Designing a minibinder for the RNA polymerase subunit Rpo7

The surface this binder covers is made mostly of β-strands, with neighboring loops and helices at its edges, and it mixes aromatic, aliphatic and charged side chains. It belongs to Rpo7, a subunit of DNA-directed RNA polymerase from archaea of the TACK group.

Target sequence: MFYRYRVVDIVNIKPKMFREDLQEAAWRQLRDKYVGLPHKDLGYVIMISRPKVDTFGKIIAEDGSSNHKAEFYVYSFKPVKGEVLEGTVVEIQNFGVFIRIAGADALAHKSVLMDDVVDINRVEKMVIGRKSRRILRVGDVVRGRVVDVALPKKNSLMKIALYMKSPYLGKIEWIMDNIYGQKVEAGGEEK

Starting binder, 64 residues long: GLRLNDGVQNLSEPRTDSEEEVLRIAGRIRRVAEEDQAKGEMSEEEAEIVYQFALNTLFPQYFQ

Folding the sequences together gives this model.
């Protein structure tokens, strides 16, 4: 899910930064702190707004720095159980596939990739359905439902488990074929 | 410390043919970011980054 949070935080301005515009210095520090990083409470931070920074600072006696209260908005992404997301297959292993979703690392177990028994070939970097002959490769775009979410560890993206075994899930070309009878490669039509 | 107020975005299970629904959701996210832009709180480039992230998360094949 996507979120916009109103956030209040403290910005520490060092004496070497006192010549700079306070608002610009604070904005740069807050971007470096939040943007493009996972946060335990906010999720993956996509972007922040420019802060409203309190010009009244509290001086820190130890080093002469100044603490300023700052208010801003955070735009974030936090995967939730039951949500449907899309991403790209980046790795195939004997137990399943790894999928890159923006802001999260995903795993789909081999048993939930399709409504078929699969053979996994790590050398050829592909998954093949035994009955369907459907193929999943590194680089393919897939759609999955979030069935589990792990809390992010230090300096890591959220880890999620995906389920892809339904007519509305899986490799995008399979979904098109299942729902509309339209083959992405061959252009077959039923109905 | 850190104090939170939520923005809201829920996704139901999307229809497989519903590019319009995905674009509507991403467009809503962008429109909220553009309100912040109109207040001078975000640049046009930053609002675009939010929009592109939503598209890449919901509909990455749009860029393939």
């Amino acid at each position: 899910m996507f979120y916009r949070y109103r956030v209040v935080d403290i910005v520490n301005i060092k004496p070497k930064m006192f010549r700079e515009d306070l608002q610009e210095a604070a904005w740069r520090q807050l971007r470096d702190k939040y943007v493009g990083l996972p946060h335990k409470d906010l999720g993956y931070v996509i972007m922040i707004s420019r802060p409203k920074v309190d010009t009244f600072g509290k001086i820190i006696a130890e080093d002469g720095s100044s603490n300023h209260k700052a208010e801003f908005y955070v735009y974030s992404f936090k995967p939730v159980k039951g949500e449907v997301l899309e991403g790209t297959v980046v790795e195939i292993q004997n137990f399943g596939v790894f999928i890159r979703i923006a802001g999260a690392d995903a795993l789909a177990h081999k048993s939930v990739l399709m409504d078929d028994v699969v053979d996994i070939n790590r050398v050829e970097k592909m998954v093949i359905g035994r009955k369907s002959r459907r193929i999943l490769r590194v680089g393919d775009v897939v759609r999955g439902r979030v069935v589990d979410v792990a809390l992010p560890k230090k300096n890591s993206l959220m880890k999620i488990a995906l389920y892809m075994k339904s007519p509305y899930l899986g490799k995008i070309e399979w979904i098109m074929d299942n729902i509309y009878g339209q083959k992405v490669e061959a252009g077959g039509e039923e109905k | 410390g850190l104090r939170l107020n939520d923005g809201v975005q829920n996704l139901s299970e999307p229809r497989t043919d519903s590019e319009e629904e995905v674009l509507r959701i991403a467009g809503r996210i962008r429109r909220v970011a553009e309100e912040d832009q109109a207040k001078g709180e975000m640049s046009e480039e930053e609002a675009e980054i939010v929009y592109q992230f939503a598209l890449n998360t919901l509909f990455p094949q749009y860029f393939q």

Every structure and binding effect here is predicted by computation, and none is measured in a laboratory. Each variant is made from the best design so far, called the reference, and compared with it.

1. Binder F53, in the second helix, rests against target F2, Y44, I46, F77 and A102, while binder Q9 only grazes target F2 and binder T16 has no lasting contact. Would Q9→M, T16→F and F53→V together be a gain or a loss for binding? A predicted loss. The variant cannot be placed reliably on the target. Valine may be too small for that hydrophobic patch, though the other mutations could contribute.

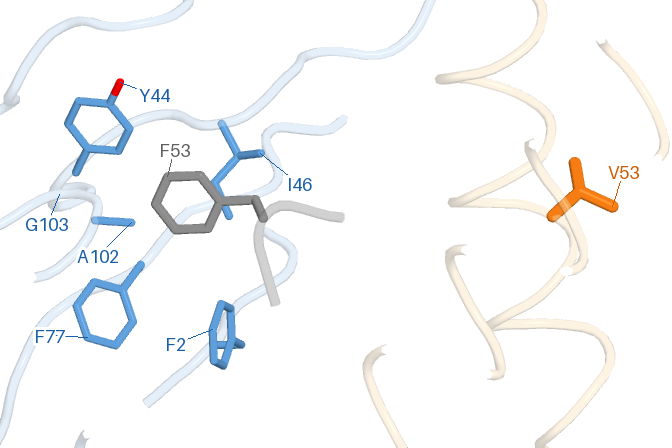
Binder F53→V, laid onto the reference pose, with the old side chain gray, the new one orange and target F2, Y44, I46, F77 and A102 blue. In every panel, a dashed line is a polar contact in that particular model; the text counts only contacts that most of the models share.

2. Is the binder improved by F53→W alone, which offers the same patch a larger ring? It appears not; predicted binding worsens. No dependable bound arrangement emerges, so perhaps the bulkier indole fits poorly where phenylalanine sits.

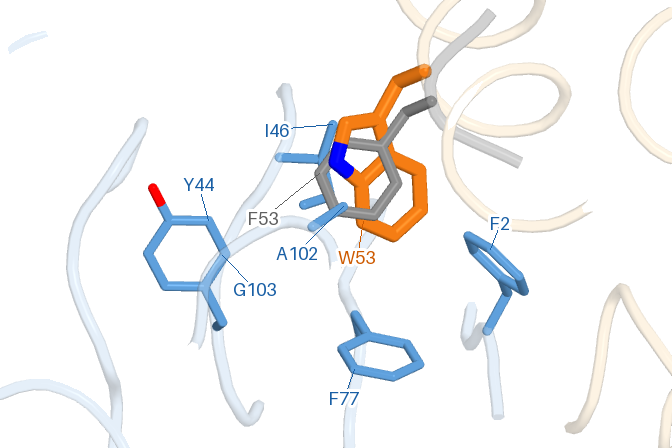
Binder F53→W beside target F2, Y44, I46, F77 and A102.

3. Binder A54, next to F53, touches target F2, while binder E13 has no stable partner. Is the variant with E13→D, F53→Y and A54→L worse at binding than the reference? Yes, it is predicted to be worse, and its placement is uncertain. Burying a hydroxyl or crowding target F2 with leucine could each be responsible.

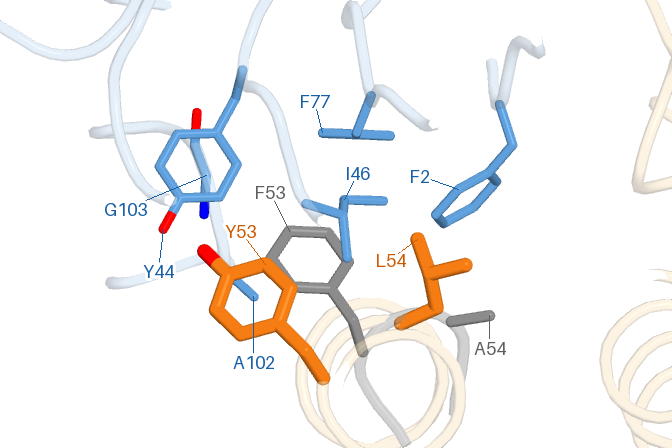
Binder F53→Y and A54→L, laid onto the reference pose, with target F2, Y44, I46 and F77.

4. Binder N10, in the long N-terminal loop, lies against target M1. Which direction does affinity move with N10→P? Upward, by prediction, and this variant becomes the reference. The proline meets target Y3, binder L2 adds contacts with target D9 and L42, and binder R15 forms a backbone hydrogen bond with target V84. Proline restricts the backbone, which may hold the loop in a suitable shape.

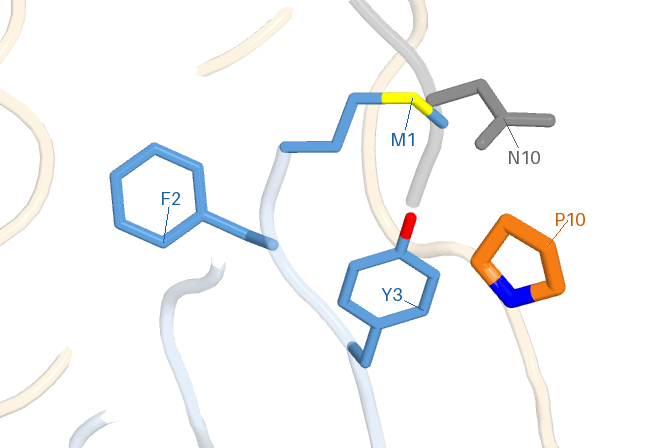
Binder N10→P near target M1, F2 and Y3, with the earlier binder laid onto the new pose.

5. Binder L11 now shares a backbone hydrogen bond with target F2 and nestles against target F2, Y3, R4 and Y75. Would L11→I be a gain or a loss? A computed gain, and it is carried forward. Yet the isoleucine shows no persistent contact in this model. Elsewhere, binder P10 reaches target M1 and binder A33 hydrogen-bonds to target Y75, while binder L2 loses contacts. These shifts do not clearly explain the gain.

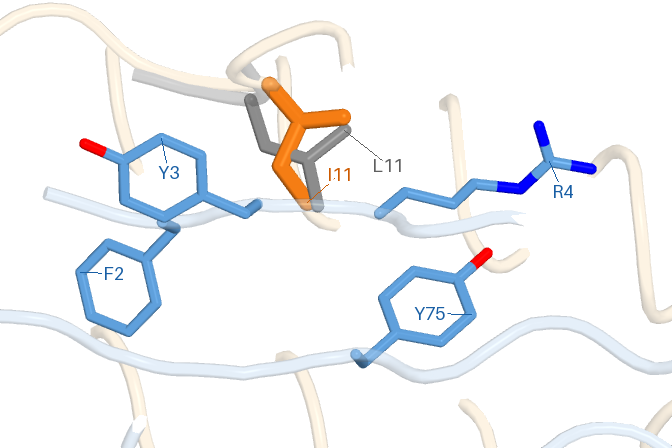
Binder L11→I with target F2, Y3, R4 and Y75.

6. Binder loop residues L2 and D17 have no firm hold on the target in this reference, whereas binder A54 touches target F2. Is the binder improved by L2→V, D17→Q and A54→L? It appears not; predicted binding worsens greatly, with no trustworthy pose. Both variants containing A54→L lose, suggesting little room beside target F2, but neither isolates that mutation.

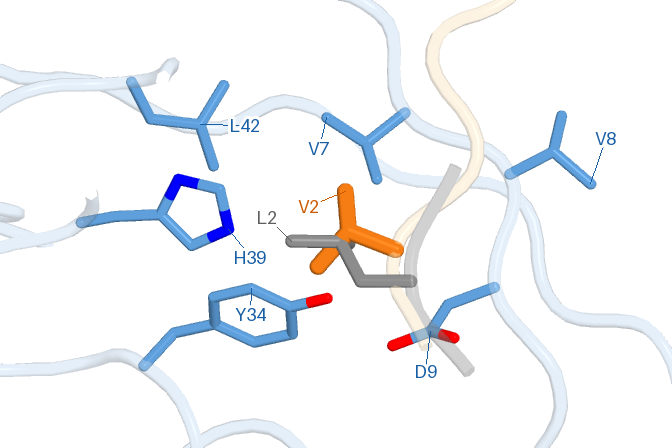
Binder L2→V with target V7, D9, Y34, H39 and L42.

7. Binder I11 has no consistent partner in the reference. Is the I11→Y variant worse at binding? Yes, it is predicted to be far worse. Its position on the target is unresolved, so contacts offer no explanation. A large aromatic ring may disturb the way the loop lies.

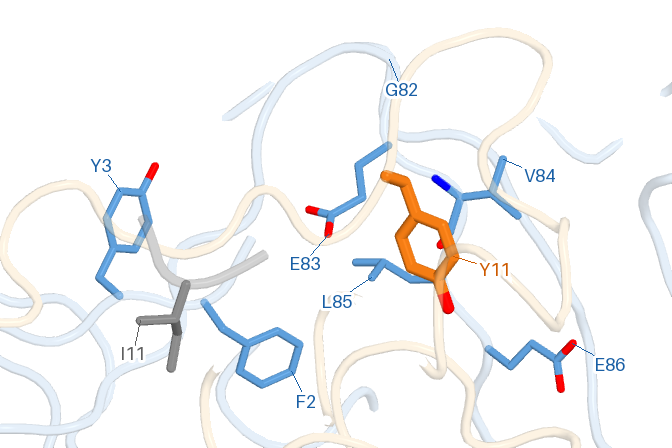
Binder I11→Y, laid onto the reference pose, with target F2, Y3 and G82 through E86.

8. Binder N5 and V8 make no lasting contacts, and binder E41, between the helices, pairs its backbone with target R50. Which direction does affinity move with N5→K, V8→S and E41→I? Upward in the prediction, giving a new reference. The lysine pairs its backbone with target R6 and lies along target R6, V7 and V8. The serine touches target Y5 and hydrogen-bonds to the backbone of target R6. The isoleucine keeps the existing backbone bond and adds target S49 and Y73. Closer pairing along the target's first strand is a plausible cause, though no single mutation can be credited.

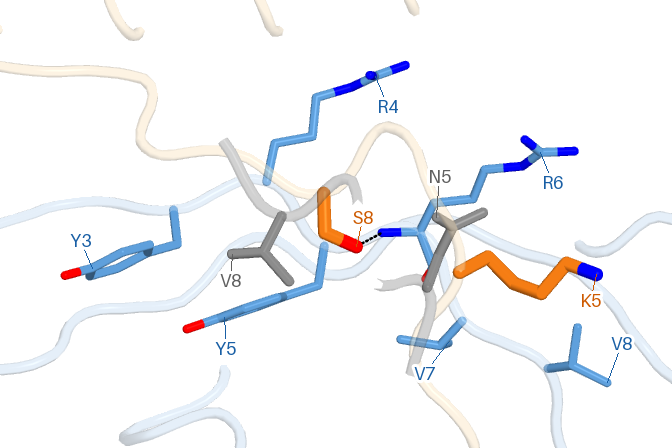
Binder N5→K and V8→S along target Y3 through V8.

9. Binder L2 now leans on target V7 and Y34. Would L2→N be a gain or a loss? A modelled loss. Asparagine hydrogen-bonds to target Y34 and touches target D9, but leaves target V7. The polar bond probably fails to repay the lost hydrophobic packing.

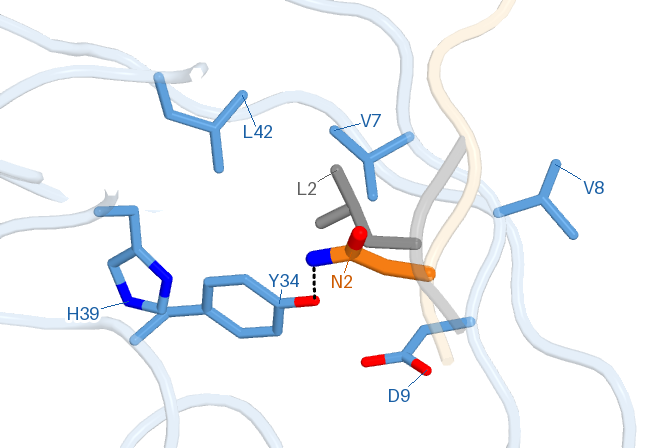
Binder L2→N with target V7, D9 and Y34.

10. Binder I41 sits against target S49 and Y73, and binder F59, just past the second helix, brushes target E86. Is the binder improved by I41→E and F59→K? It appears not; computed binding worsens. The glutamate trades that packing for a salt bridge with target K52. The lysine bridges to target E86 but also approaches the positive target R143. Repulsion or the loss of nonpolar side chains may outweigh the new charge pairs.

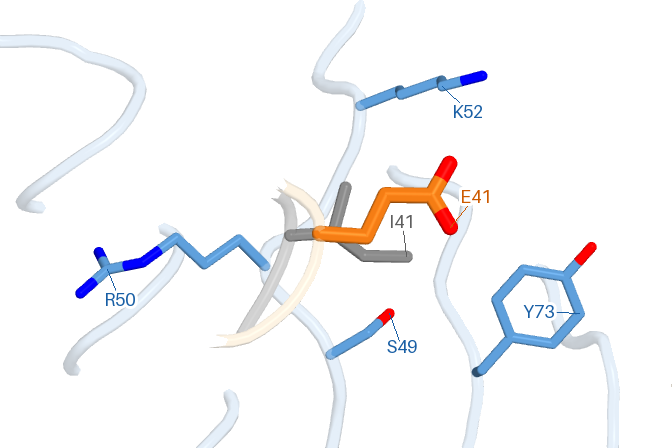
Binder I41→E with target S49, R50, K52 and Y73.

11. Binder L2 touches target V7 and Y34, and binder F53 spans its hydrophobic patch. Is the variant with L2→Y and F53→L worse than the reference? Yes, it is expected to bind less well. The tyrosine extends its reach to target D9 and L42, but the leucine retains only target I46. The vacated patch seems the likelier cause, although the two effects are not separated.

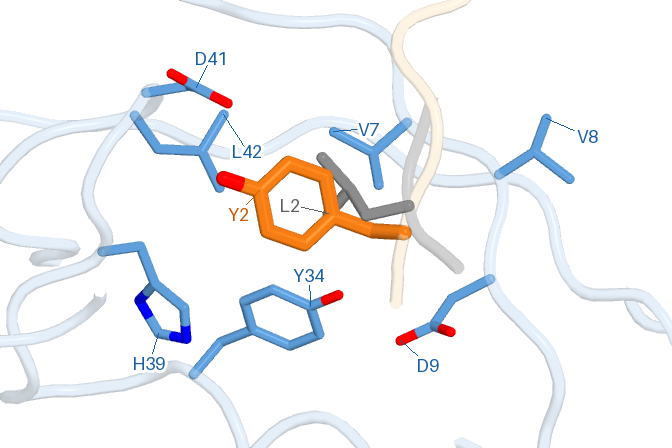
Binder L2→Y with target V7, D9, Y34 and L42.

12. Binder R3 pairs its backbone with target V8, and binder L58, ending the second helix, presses on target F2. Which direction does affinity move with R3→W and L58→Q? Steeply downward, by prediction. The tryptophan keeps the backbone bond and spreads over target V8, D9 and I10. The glutamine leaves target F2 and merely skims target V84, L85 and E86. Losing nonpolar cover on target F2 may be the main cost, but the tryptophan could share the blame.

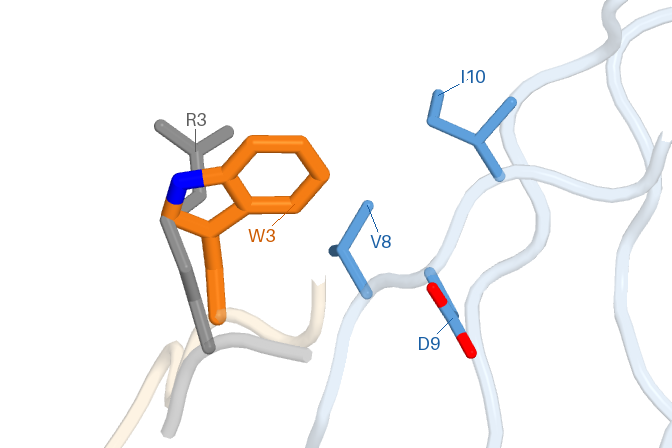
Binder R3→W with target V8, D9 and I10.

13. Binder I41 still contacts target S49, R50 and Y73, while binder A47, in the second helix, has no regular target contact. Would I41→E with A47→V be a gain or a loss? A predicted gain, and both mutations enter the reference. The glutamate keeps only the backbone bond to target R50, and the valine finds no stable partner. Elsewhere, binder S12 meets target F2 and binder A33 regains its bond to target Y75. Valine might steady the binder's fold, but contacts at the mutated sites do not explain the result.

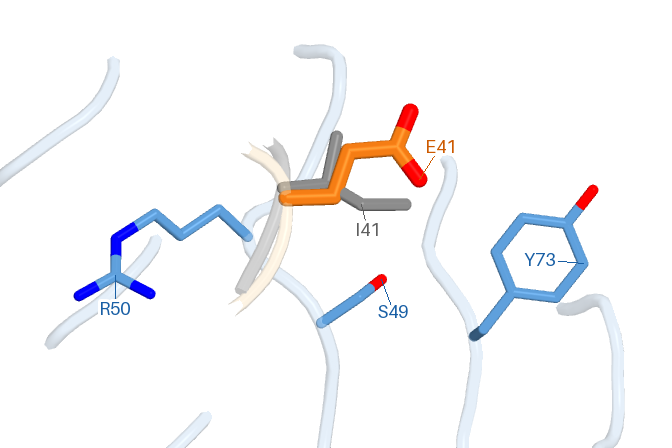
Binder I41→E with target S49, R50 and Y73.

14. Binder T16, in the long loop, lightly brushes target V84. Is the binder improved by T16→Y? It appears not; modelled binding worsens. The tyrosine only grazes target V84 and R145, while binder P14 and D17 lose their packing against target V80 and Y168, respectively. The ring probably displaces its neighbors and supplies little in return.

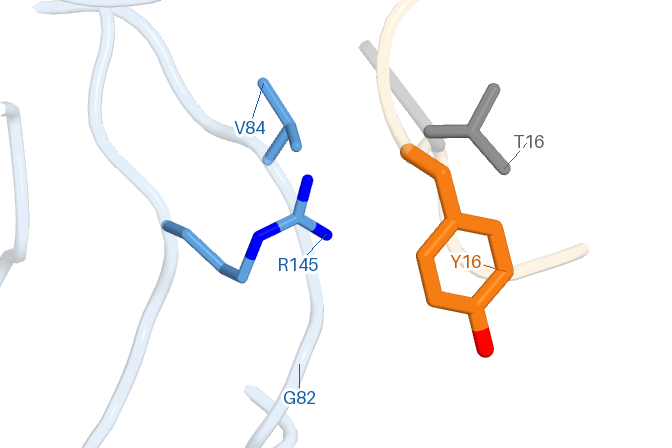
Binder T16→Y with target G82, V84 and R145.

15. Binder I29, in the first helix, rests on target F2. Is the I29→M variant worse at binding than the reference? Yes, it is computed to be worse. Methionine still touches target F2, now joined by binder I25, while binder E19 loses its packing against target R143. The cause is unclear, though flexible methionine may fit less snugly than branched isoleucine.

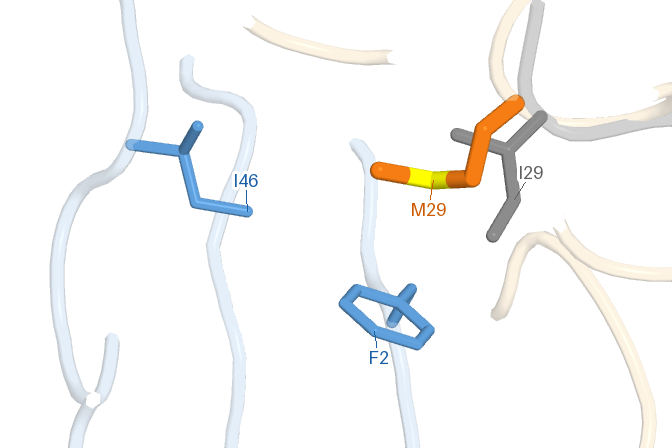
Binder I29→M with target F2 and I46.

The best design is variant 13, predicted to bind far better than the start, with a confidently modelled interface. It carries N5→K, V8→S, N10→P, L11→I and A47→V, with position 41 back to glutamate.

Final sequence: GLRLKDGSQPISEPRTDSEEEVLRIAGRIRRVAEEDQAKGEMSEEEVEIVYQFALNTLFPQYFQ

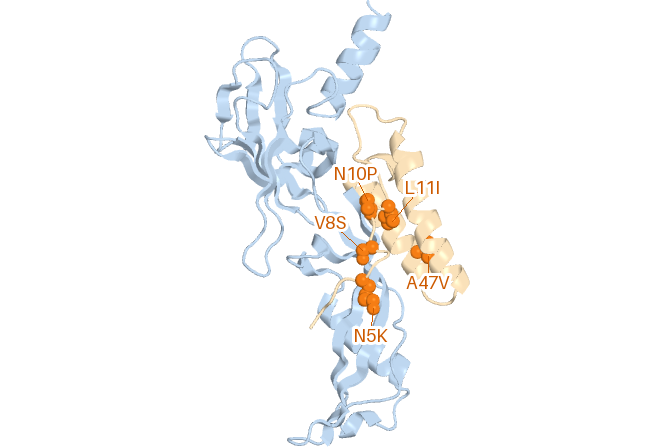
The whole final complex, with the target pale blue, the binder pale orange and side chains that differ from the start as orange spheres.

The predictions favor a binder that surrounds target F2 with nonpolar side chains, here binder I29, F53, A54 and L58. Phenylalanine is preferred to tryptophan at binder position 53, and isoleucine to methionine at 29. Evidence for a small residue at 54 and leucine at 58 comes only from combined mutations. Nearby, binder M42 and V50 cover target M47 and Y75, and binder D36 pairs with target R4, though these positions are untested.

The predictions also favor an N-terminal loop that hydrogen-bonds along the target's strands. That means leucine at binder position 2, lysine at 5 together with serine at 8, proline at 10, and isoleucine at 11, which in the final model does contact target F2, Y3, R4 and Y75. Binder V47 is favored in combination with E41. The changes to avoid are tyrosine at binder position 11 or 16, asparagine at 2, and mutations likely to crowd, hollow out or add polarity to the cluster around target F2.